Client: A phenylalanine sits in a loop of my target, a pleckstrin homology (PH) domain-containing protein, facing my 92-residue minibinder.

Target sequence: MNILRKKDEILAALGNMRAMKKLHVDTYTEDKIKNISGVKIAESKDGQFWIEFQELNGILFMNSTILSKIDLKTFKGAKIILLTEEYEIEIDSDEKTIESDFSNVSNTWITKVSFIIEQKEREIIENREFEELAYIYKKRKLSLIAKKQ

Starting binder: SLFQEKLAEMTEDQQDELLWAFKDAMKERGFSPKDLDLFVEVFQKFAKAEINKEEALQFIRENFSEENQEQIGEVFEEKKKAFGPGMDEEFN

In silico complex, binder last:
Amino acid sequence: MNILRKKDEILAALGNMRAMKKLHVDTYTEDKIKNISGVKIAESKDGQFWIEFQELNGILFMNSTILSKIDLKTFKGAKIILLTEEYEIEIDSDEKTIESDFSNVSNTWITKVSFIIEQKEREIIENREFEELAYIYKKRKLSLIAKKQ
Amino acid sequence: SLFQEKLAEMTEDQQDELLWAFKDAMKERGFSPKDLDLFVEVFQKFAKAEINKEEALQFIRENFSEENQEQIGEVFEEKKKAFGPGMDEEFN
């Protein structure tokens, strides 16, 4: 084997190591995207909104997972607005600092956000008694259509 | 302080990107989520001029271990280099 071939083999190994590291990171986030617990309650071409309810010490949480084409990170919290013909329900996120993770396998951001809700709001959400869900963060909006049962 | 004045000249988006950079560096150094939230709080109050430099430093001394205080200082030095020579005096 001549010196030029050994150099090429070393460079290929270094490139292969970088590719393996990147694949591992993307696989982790992609696994989260593929294994969302709960129920998808709204979606559009721009994203999906999944929920799971949890009660702790008499406080009812809606734990949401949001898939989107853009980074939803913020230090200022978020809110959702549930829209119907008759009313509008606004719910602020429990967190102020919200992080997003990206997978280049699916080109999708995944964001987890929790909301404190009332039993009446749970019923409206579970029964899809809303037409549209708007997720609002940093003066921007992600609009999603209720997924009818 | 001069750093607060420079922060006041930044947009909210620019301040947020700087804060994300600090938070990410501290996360890599093993700061807990609770400690990261505390740092975000003091940074935002400082950026809004709700507290001055001395008050911010006192908050850090009261709420972080000596080891974490040293690491916060190291992150500041890293970020000062990224912002160029004019920022060196502000972080000292």
């Amino acid at each position: 084997m001549n010196i030029l071939r050994k150099k090429d083999e070393i460079l290929a190994a270094l490139g292969n190591m970088r590719a393996m590291k990147k694949l591992h990171v993307d696989t982790y986030t992609e696994d989260k995207i593929k294994n969302i617990s709960g129920v998808k309650i709204a979606e559009s071409k721009d994203g999906q909104f999944w929920i799971e309810f949890q009660e702790l010490n008499g406080i009812l949480f809606m734990n949401s997972t949001i898939l989107s084409k853009i980074d939803l990170k913020t230090f200022k919290g978020a809110k959702i607005i549930l829209l119907t013909e008759e009313y509008e329900i606004e719910i602020d996120s429990d967190e102020k600092t919200i992080e997003s993770d990206f997978s280049n396998v699916s080109n999708t951001w995944i964001t987890k956000v929790s909301f404190i809700i009332e039993q009446k709001e749970r019923e409206i959400i579970e029964n899809r008694e809303f037409e549209e869900l708007a997720y609002i963060y940093k003066k921007r909006k992600l609009s999603l259509i209720a997924k009818k049962q | 302080s001069l750093f607060q004045e420079k922060l006041a000249e930044m947009t909210e988006d620019q301040q947020d990107e700087l804060l994300w950079a600090f938070k990410d560096a501290m996360k890599e150094r093993g700061f807990s989520p609770k400690d990261l939230d505390l740092f975000v709080e003091v940074f935002q109050k400082f950026a809004k001029a709700e507290i001055n430099k001395e008050e911010a430093l006192q908050f850090i001394r009261e709420n972080f271990s000596e080891e974490n205080q040293e690491q916060i200082g190291e992150v500041f030095e890293e970020k000062k280099k990224a912002f160029g020579p004019g920022m060196d005096e502000e972080f000292n």

Consultant: That is target Phe75, which touches binder Asp16, Leu19, Trp20 and Lys23 on helix 2 and Val40 on helix 3. Every structure and outcome we discuss is computed, with no measured affinity behind it.

Client: The first round is E17Q. Binder Glu17, on helix 2, forms a salt bridge with target Lys73. Is the variant predicted to improve on the start?

Consultant: No, it is a step backward. No reliable pose emerges, but glutamine lacks the charge that attracts Lys73, which may explain the loss.

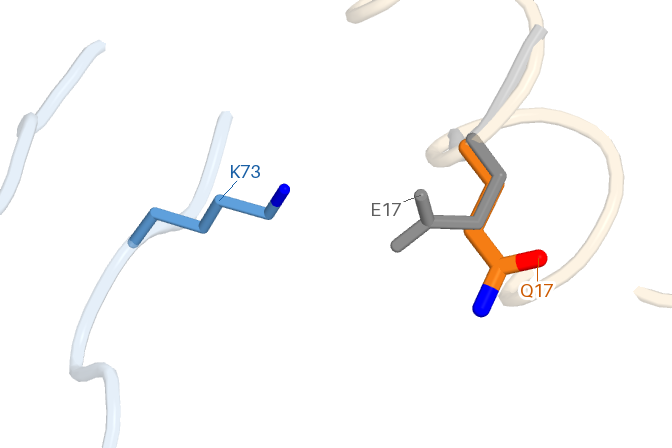
E17Q is overlaid on the earlier pose near target Lys73, with the old side chain gray, the new one orange and target residues blue. These views use one predicted model apiece and draw its polar contacts as dashes; the text follows the consensus of the predictions, so the two can differ.

Client: Binder Leu19 rests against target Phe75, which binder Gln44 on helix 3 only grazes. Does L19V with Q44F cost us any binding?

Consultant: Yes, predicted binding drops, and the pose is uncertain. Valine may be too short to reach the ring, though either substitution could be responsible.

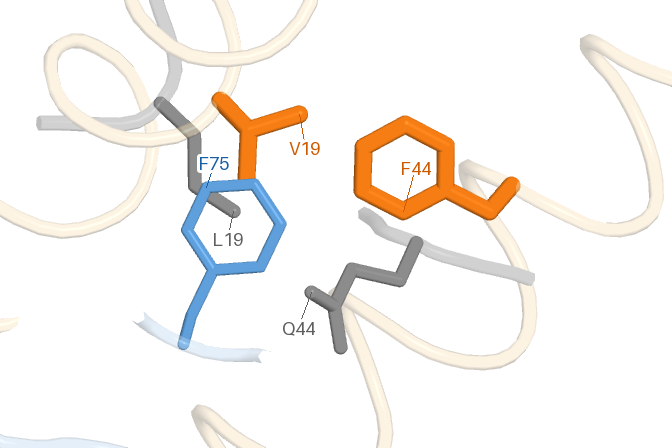
L19V and Q44F are shown with target Phe75.

Client: Binder Trp20 lies against target Lys73, Thr74, Phe75 and Glu99. Can I order W20F without worrying about losing binding?

Consultant: No, binding is expected to fall. The binder has no dependable placement; presumably the smaller ring covers less of this loop surface than tryptophan does.

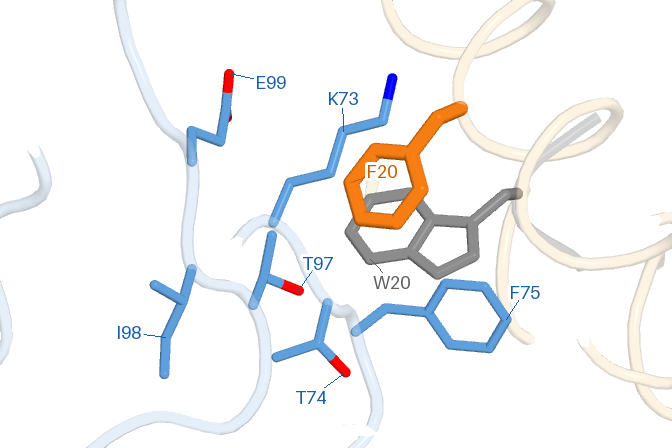
W20F is shown with target Lys73, Thr74, Phe75 and Glu99.

Client: How would you describe the impact of Q44R, where the binder's glutamine just brushes target Phe75?

Consultant: Negative, the prediction says, with no clear pose. Arginine might be unwelcome near a target loop that already carries Lys73 and Lys76. We keep the starting design.

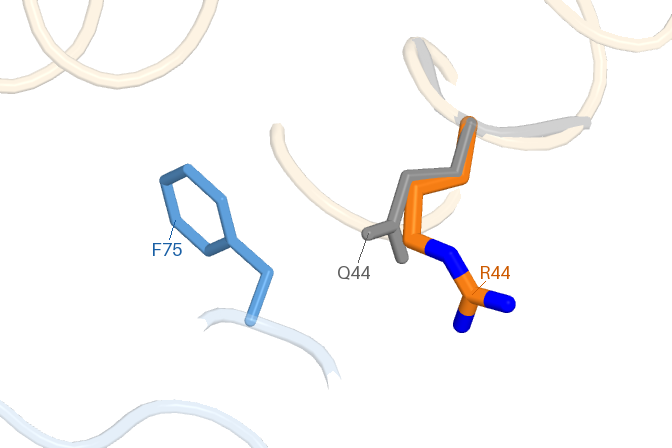
Q44R is overlaid on the earlier pose beside target Phe75.

Client: Binder Lys6, on helix 1, makes no lasting contact with the target. Is K6L predicted to be an improvement?

Consultant: Yes, a large one, and it becomes the best design so far. The pose shifts, and Leu6 meets target Lys6, Lys7 and Ile10. Binder Glu9 now touches target Ile3 and Leu4 and makes a backbone hydrogen bond to target Lys7. Leucine probably suits this helix because it can nestle against isoleucine and the lysines' carbon chains without bringing another positive charge.

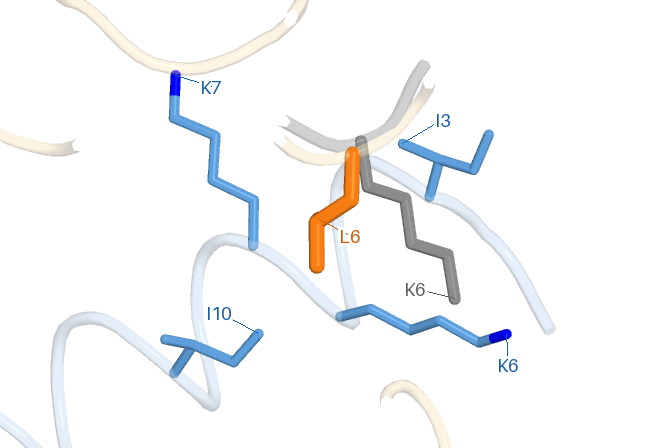
K6L is shown with target Ile3, Lys6, Lys7 and Ile10, the old binder overlaid on the new pose.

Client: With Leu6 carried forward, does V40Y cost us anything? Binder Val40 sits against target Phe75.

Consultant: Yes, a great deal of predicted binding. Tyr40 still touches Phe75, and binder Asp37 gains a hydrogen bond to target Thr97, but binder Glu12 and Asp16 lose their packing against target Lys76 and Phe75, respectively. The bulky ring may push the loop away from helix 2.

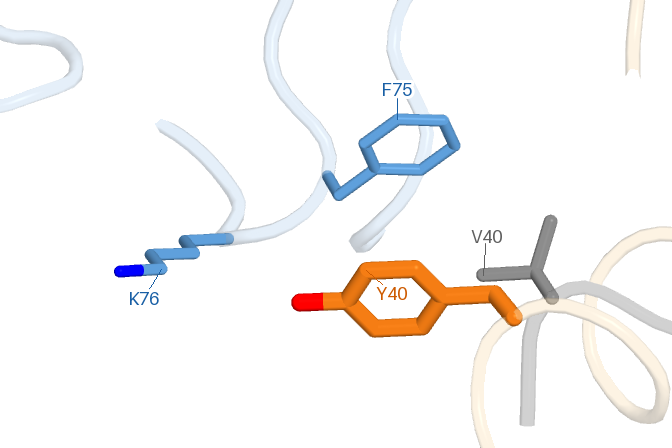
V40Y is shown with target Phe75 and Lys76.

Client: Can I safely order W20L, replacing the binder tryptophan that spans target Lys73 to Phe75 and Glu99?

Consultant: No, binding is predicted to drop sharply, leaving no trustworthy pose. Leucine is hydrophobic too, so the broad, flat ring seems to be what counts.

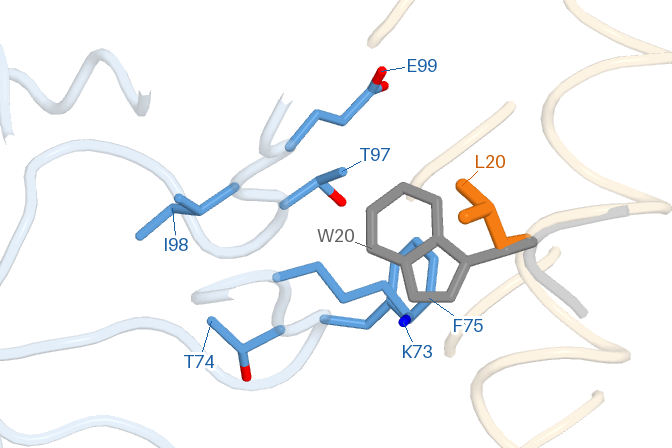
W20L is shown with target Lys73, Thr74, Phe75 and Glu99.

Client: Binder Glu90, on helix 6, has no consistent partner on the target. What is the impact of E90V?

Consultant: Strongly positive in the prediction, so it joins K6L in the best design so far. Val90 contacts target Met1 and Lys6, while binder Met87 reaches target Lys6 and binder Phe91 reaches target Ile10. Binder Glu9 lets go of target Ile3, and binder Met10 of target Ile10. Valine is easier to bury than glutamate, which probably lets helix 6 settle against the target.

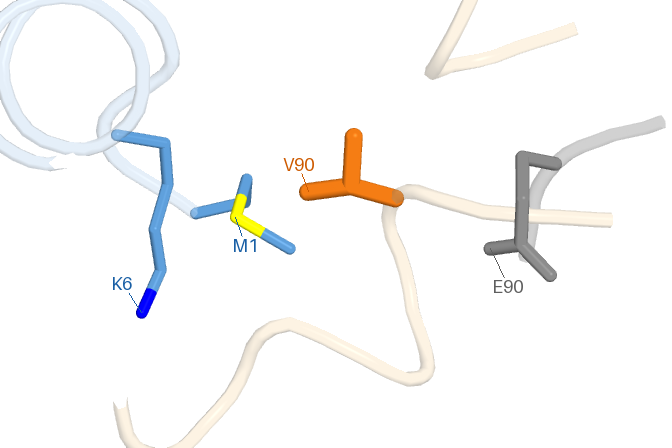
E90V is shown with target Met1 and Lys6, the old binder overlaid on the new pose.

Client: Returning to binder Val40 and its contact with target Phe75, is V40E predicted to beat the best design so far?

Consultant: No, it is a long step backward, and the pose is unresolved. Burying a charge against the ring is probably costly. Taken with V40Y, this suggests a place for something small and nonpolar.

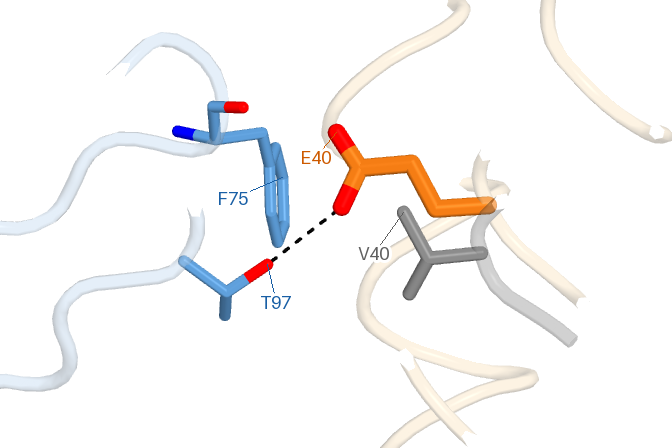
V40E is shown with target Phe75 and Thr97.

Client: Binder Glu12, on helix 2, leans on target Lys76 and forms a salt bridge with it, while binder Gln44 skims target Phe75. Does E12R with Q44V cost us binding?

Consultant: Yes, the predicted loss is large, with no convincing pose. Reversing the charge beside Lys76 is a plausible cause, but this round cannot separate the two substitutions.

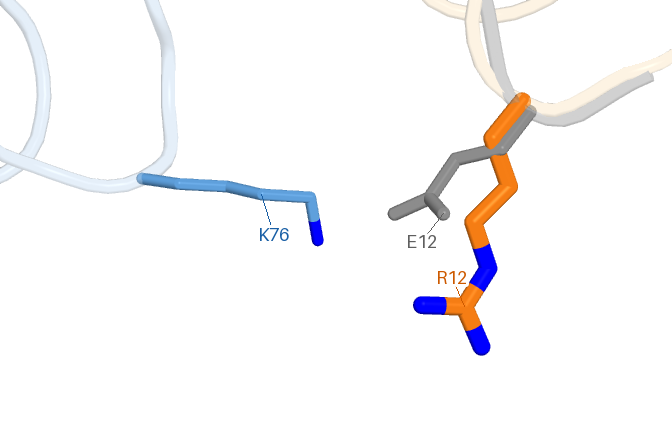
E12R is overlaid on the earlier pose beside target Lys76.

Client: Binder Trp20 now touches target Thr97 as well as Lys73, Thr74, Phe75 and Glu99. Can I order W20Q without concern?

Consultant: No, expect far weaker binding. The binder cannot be placed with confidence, and a flexible polar side chain is probably a poor stand-in for the large ring.

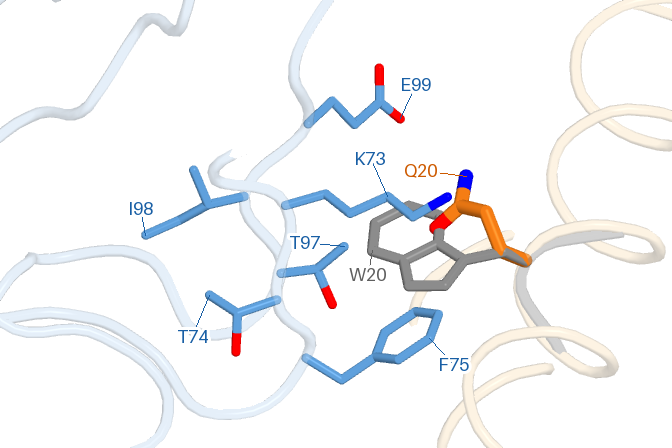
W20Q is overlaid on the earlier pose with target Lys73, Phe75, Thr97 and Glu99.

Client: Binder Glu5, on helix 1, hardly reaches target Ile3, and binder Leu19 contacts target Phe75. How would you describe E5R with L19K?

Consultant: Most likely very negative for predicted binding. Arg5 still only grazes Ile3 and Lys19 still meets Phe75, but binder Gly86 loses a backbone hydrogen bond to target Lys6. A charge beside the ring may be the trouble, although neither substitution is tested alone.

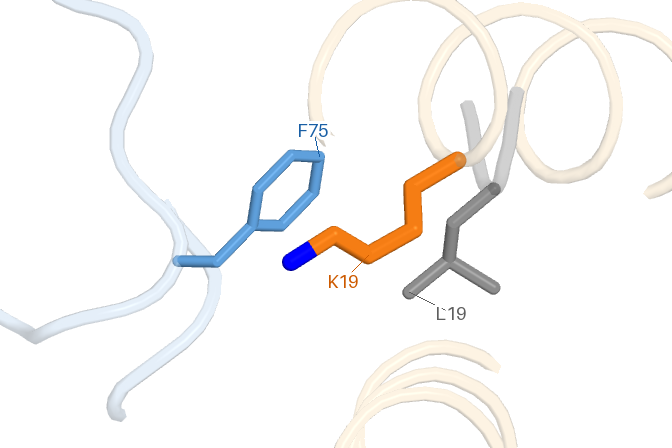
L19K is shown with target Phe75.

Client: Binder Glu9, on helix 1, touches target Leu4 and has that backbone bond to Lys7. Binder Lys23 contacts target Phe75 and Thr97 and forms a salt bridge with Glu99. Is E9N with K23Y predicted to be an improvement?

Consultant: Yes, and both enter the best design so far. Asn9 keeps the same contacts, while Tyr23 lies against Phe75, Thr97 and Glu99 and hydrogen bonds to Glu99. Binder Glu5 gains packing against target Ile3, and binder Lys27 against target Glu99. Binder Leu6 and Gly86 lose their contacts with target Lys6, and binder Glu17 its bridge to target Lys73. An aromatic ring may fit these loops better, but the credit belongs to the pair.

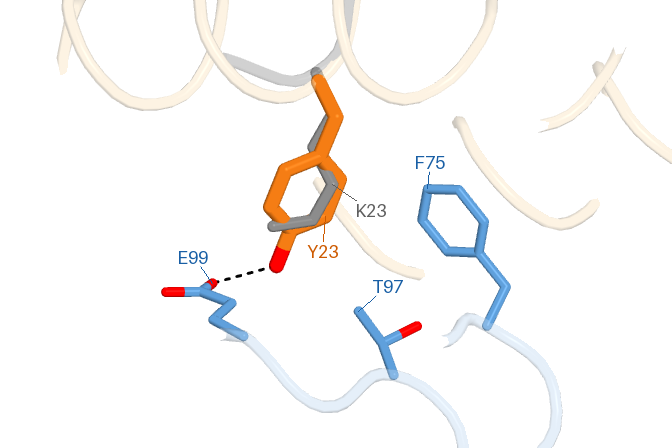
K23Y is shown with target Phe75, Thr97 and Glu99.

Client: Does Y23H cost us anything, given that tyrosine's packing and its hydrogen bond to target Glu99?

Consultant: No, predicted binding holds about level, and we keep Tyr23. His23 touches target Phe75 and Glu99 but lacks the hydrogen bond and the Thr97 contact. Binder Asp37 bonds to Thr97, and binder Asp24 comes near the like-charged Glu99. A ring here may matter more than tyrosine's hydrogen bond.

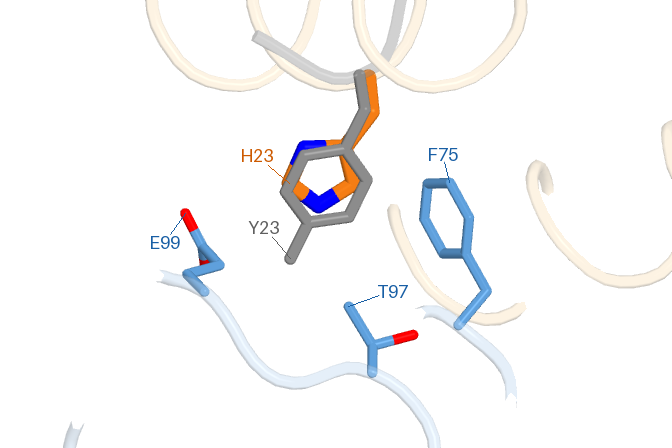
Y23H is shown with target Phe75, Thr97 and Glu99.

Client: Binder Trp20 covers target Lys73 to Phe75 and Glu99, while binder Phe83, on helix 5, contacts target Ile10, Ala13, Leu14 and Met17. Can I order W20D with F83Y without losing binding?

Consultant: No, binding is expected to fall steeply. Asp20 keeps Lys73 and Phe75 but loses Thr74 and Glu99, and Tyr83 loses Met17. New salt bridges link binder Asp20 and Asp24 to target Lys73, and binder Asp16 to target Lys76, yet apparently cannot make up for the lost packing.

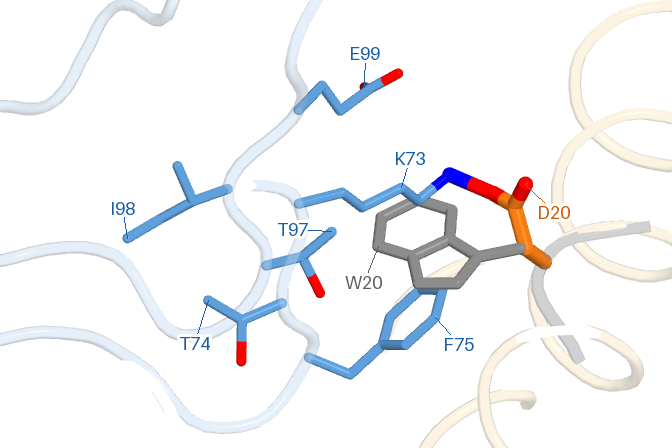
W20D is shown with target Lys73, Thr74, Phe75 and Glu99.

Client: What is the impact of F83Y alone, where the binder's phenylalanine meets that same nonpolar patch?

Consultant: Negative by prediction, though less so than the pair, which suggests W20D adds its own harm. Tyr83 again loses target Met17, while binder Asp37 bonds to target Thr97. The hydroxyl probably sits poorly among hydrophobic side chains.

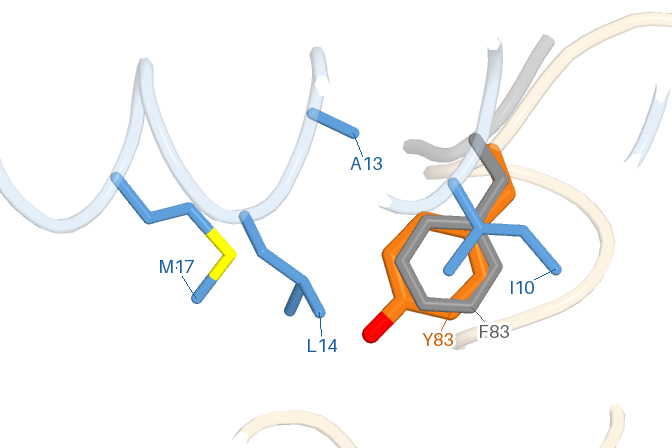
F83Y is shown with target Ile10, Ala13, Leu14 and Met17.

Client: Binder Asp37, on helix 3, makes only glancing contact with target Thr97 in the best design so far. Is D37E a predicted improvement?

Consultant: No, it is roughly equal, so Asp37 stays. The longer glutamate hydrogen bonds to Thr97, but may simply be trading away a similar bond with water.

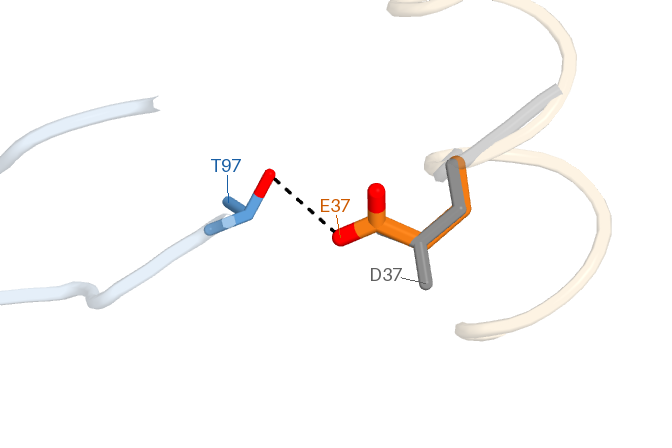
D37E is shown with target Thr97.

Client: Binder Met10, in the loop after helix 1, rests on target Lys7. Does M10N cost us anything?

Consultant: Yes, much predicted binding is lost. Asn10 scarcely reaches Lys7 and binder Glu5 loses its packing against target Ile3, although binder Asp37 bonds to target Thr97. Methionine's long nonpolar chain probably covers the lysine's carbon stem in a way short, polar asparagine cannot.

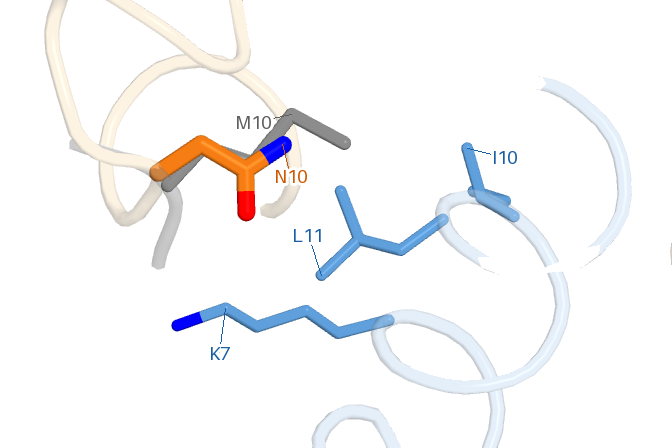
M10N is shown with target Lys7, Ile10 and Leu11.

Client: Which design ranks best overall?

Consultant: The one carrying K6L, E9N, K23Y and E90V. It ranks far above the start, with a confidently predicted interface.

Its sequence is: SLFQELLANMTEDQQDELLWAFYDAMKERGFSPKDLDLFVEVFQKFAKAEINKEEALQFIRENFSEENQEQIGEVFEEKKKAFGPGMDEVFN

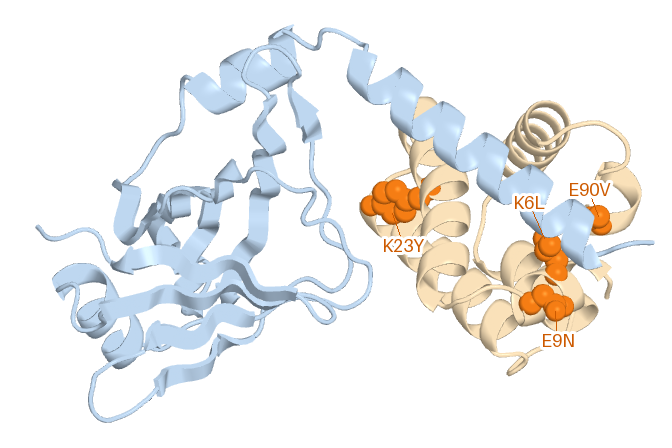
The whole final complex has the target in pale blue, the binder in pale orange and the side chains that differ from the start as orange spheres.

Client: So what does this target want from a binder?

Consultant: The predictions favor covering two surfaces. Around target Phe75, they favor tryptophan at binder position 20, where every replacement does worse, and a compact nonpolar valine at 40. Binder Leu19 and a ring at 23, tyrosine or histidine, also look suitable, though that evidence rests on paired substitutions. Along the target's N-terminal helix, they favor hydrophobic binder residues: Leu6, Met10, Phe83 and Val90.

Modelled salt bridges border that packing, pairing binder Glu12, Asp13, Glu17, Asp24 and Lys27 with target Lys76, Lys138, Arg18, Lys21 and Glu99, respectively. On the binder, the predictions argue against neutralizing Glu17, putting bulk or negative charge at 40, placing arginine at 44, or making 10 or 83 more polar. They favor keeping close nonpolar packing over exchanging it for extra hydrogen bonds or salt bridges.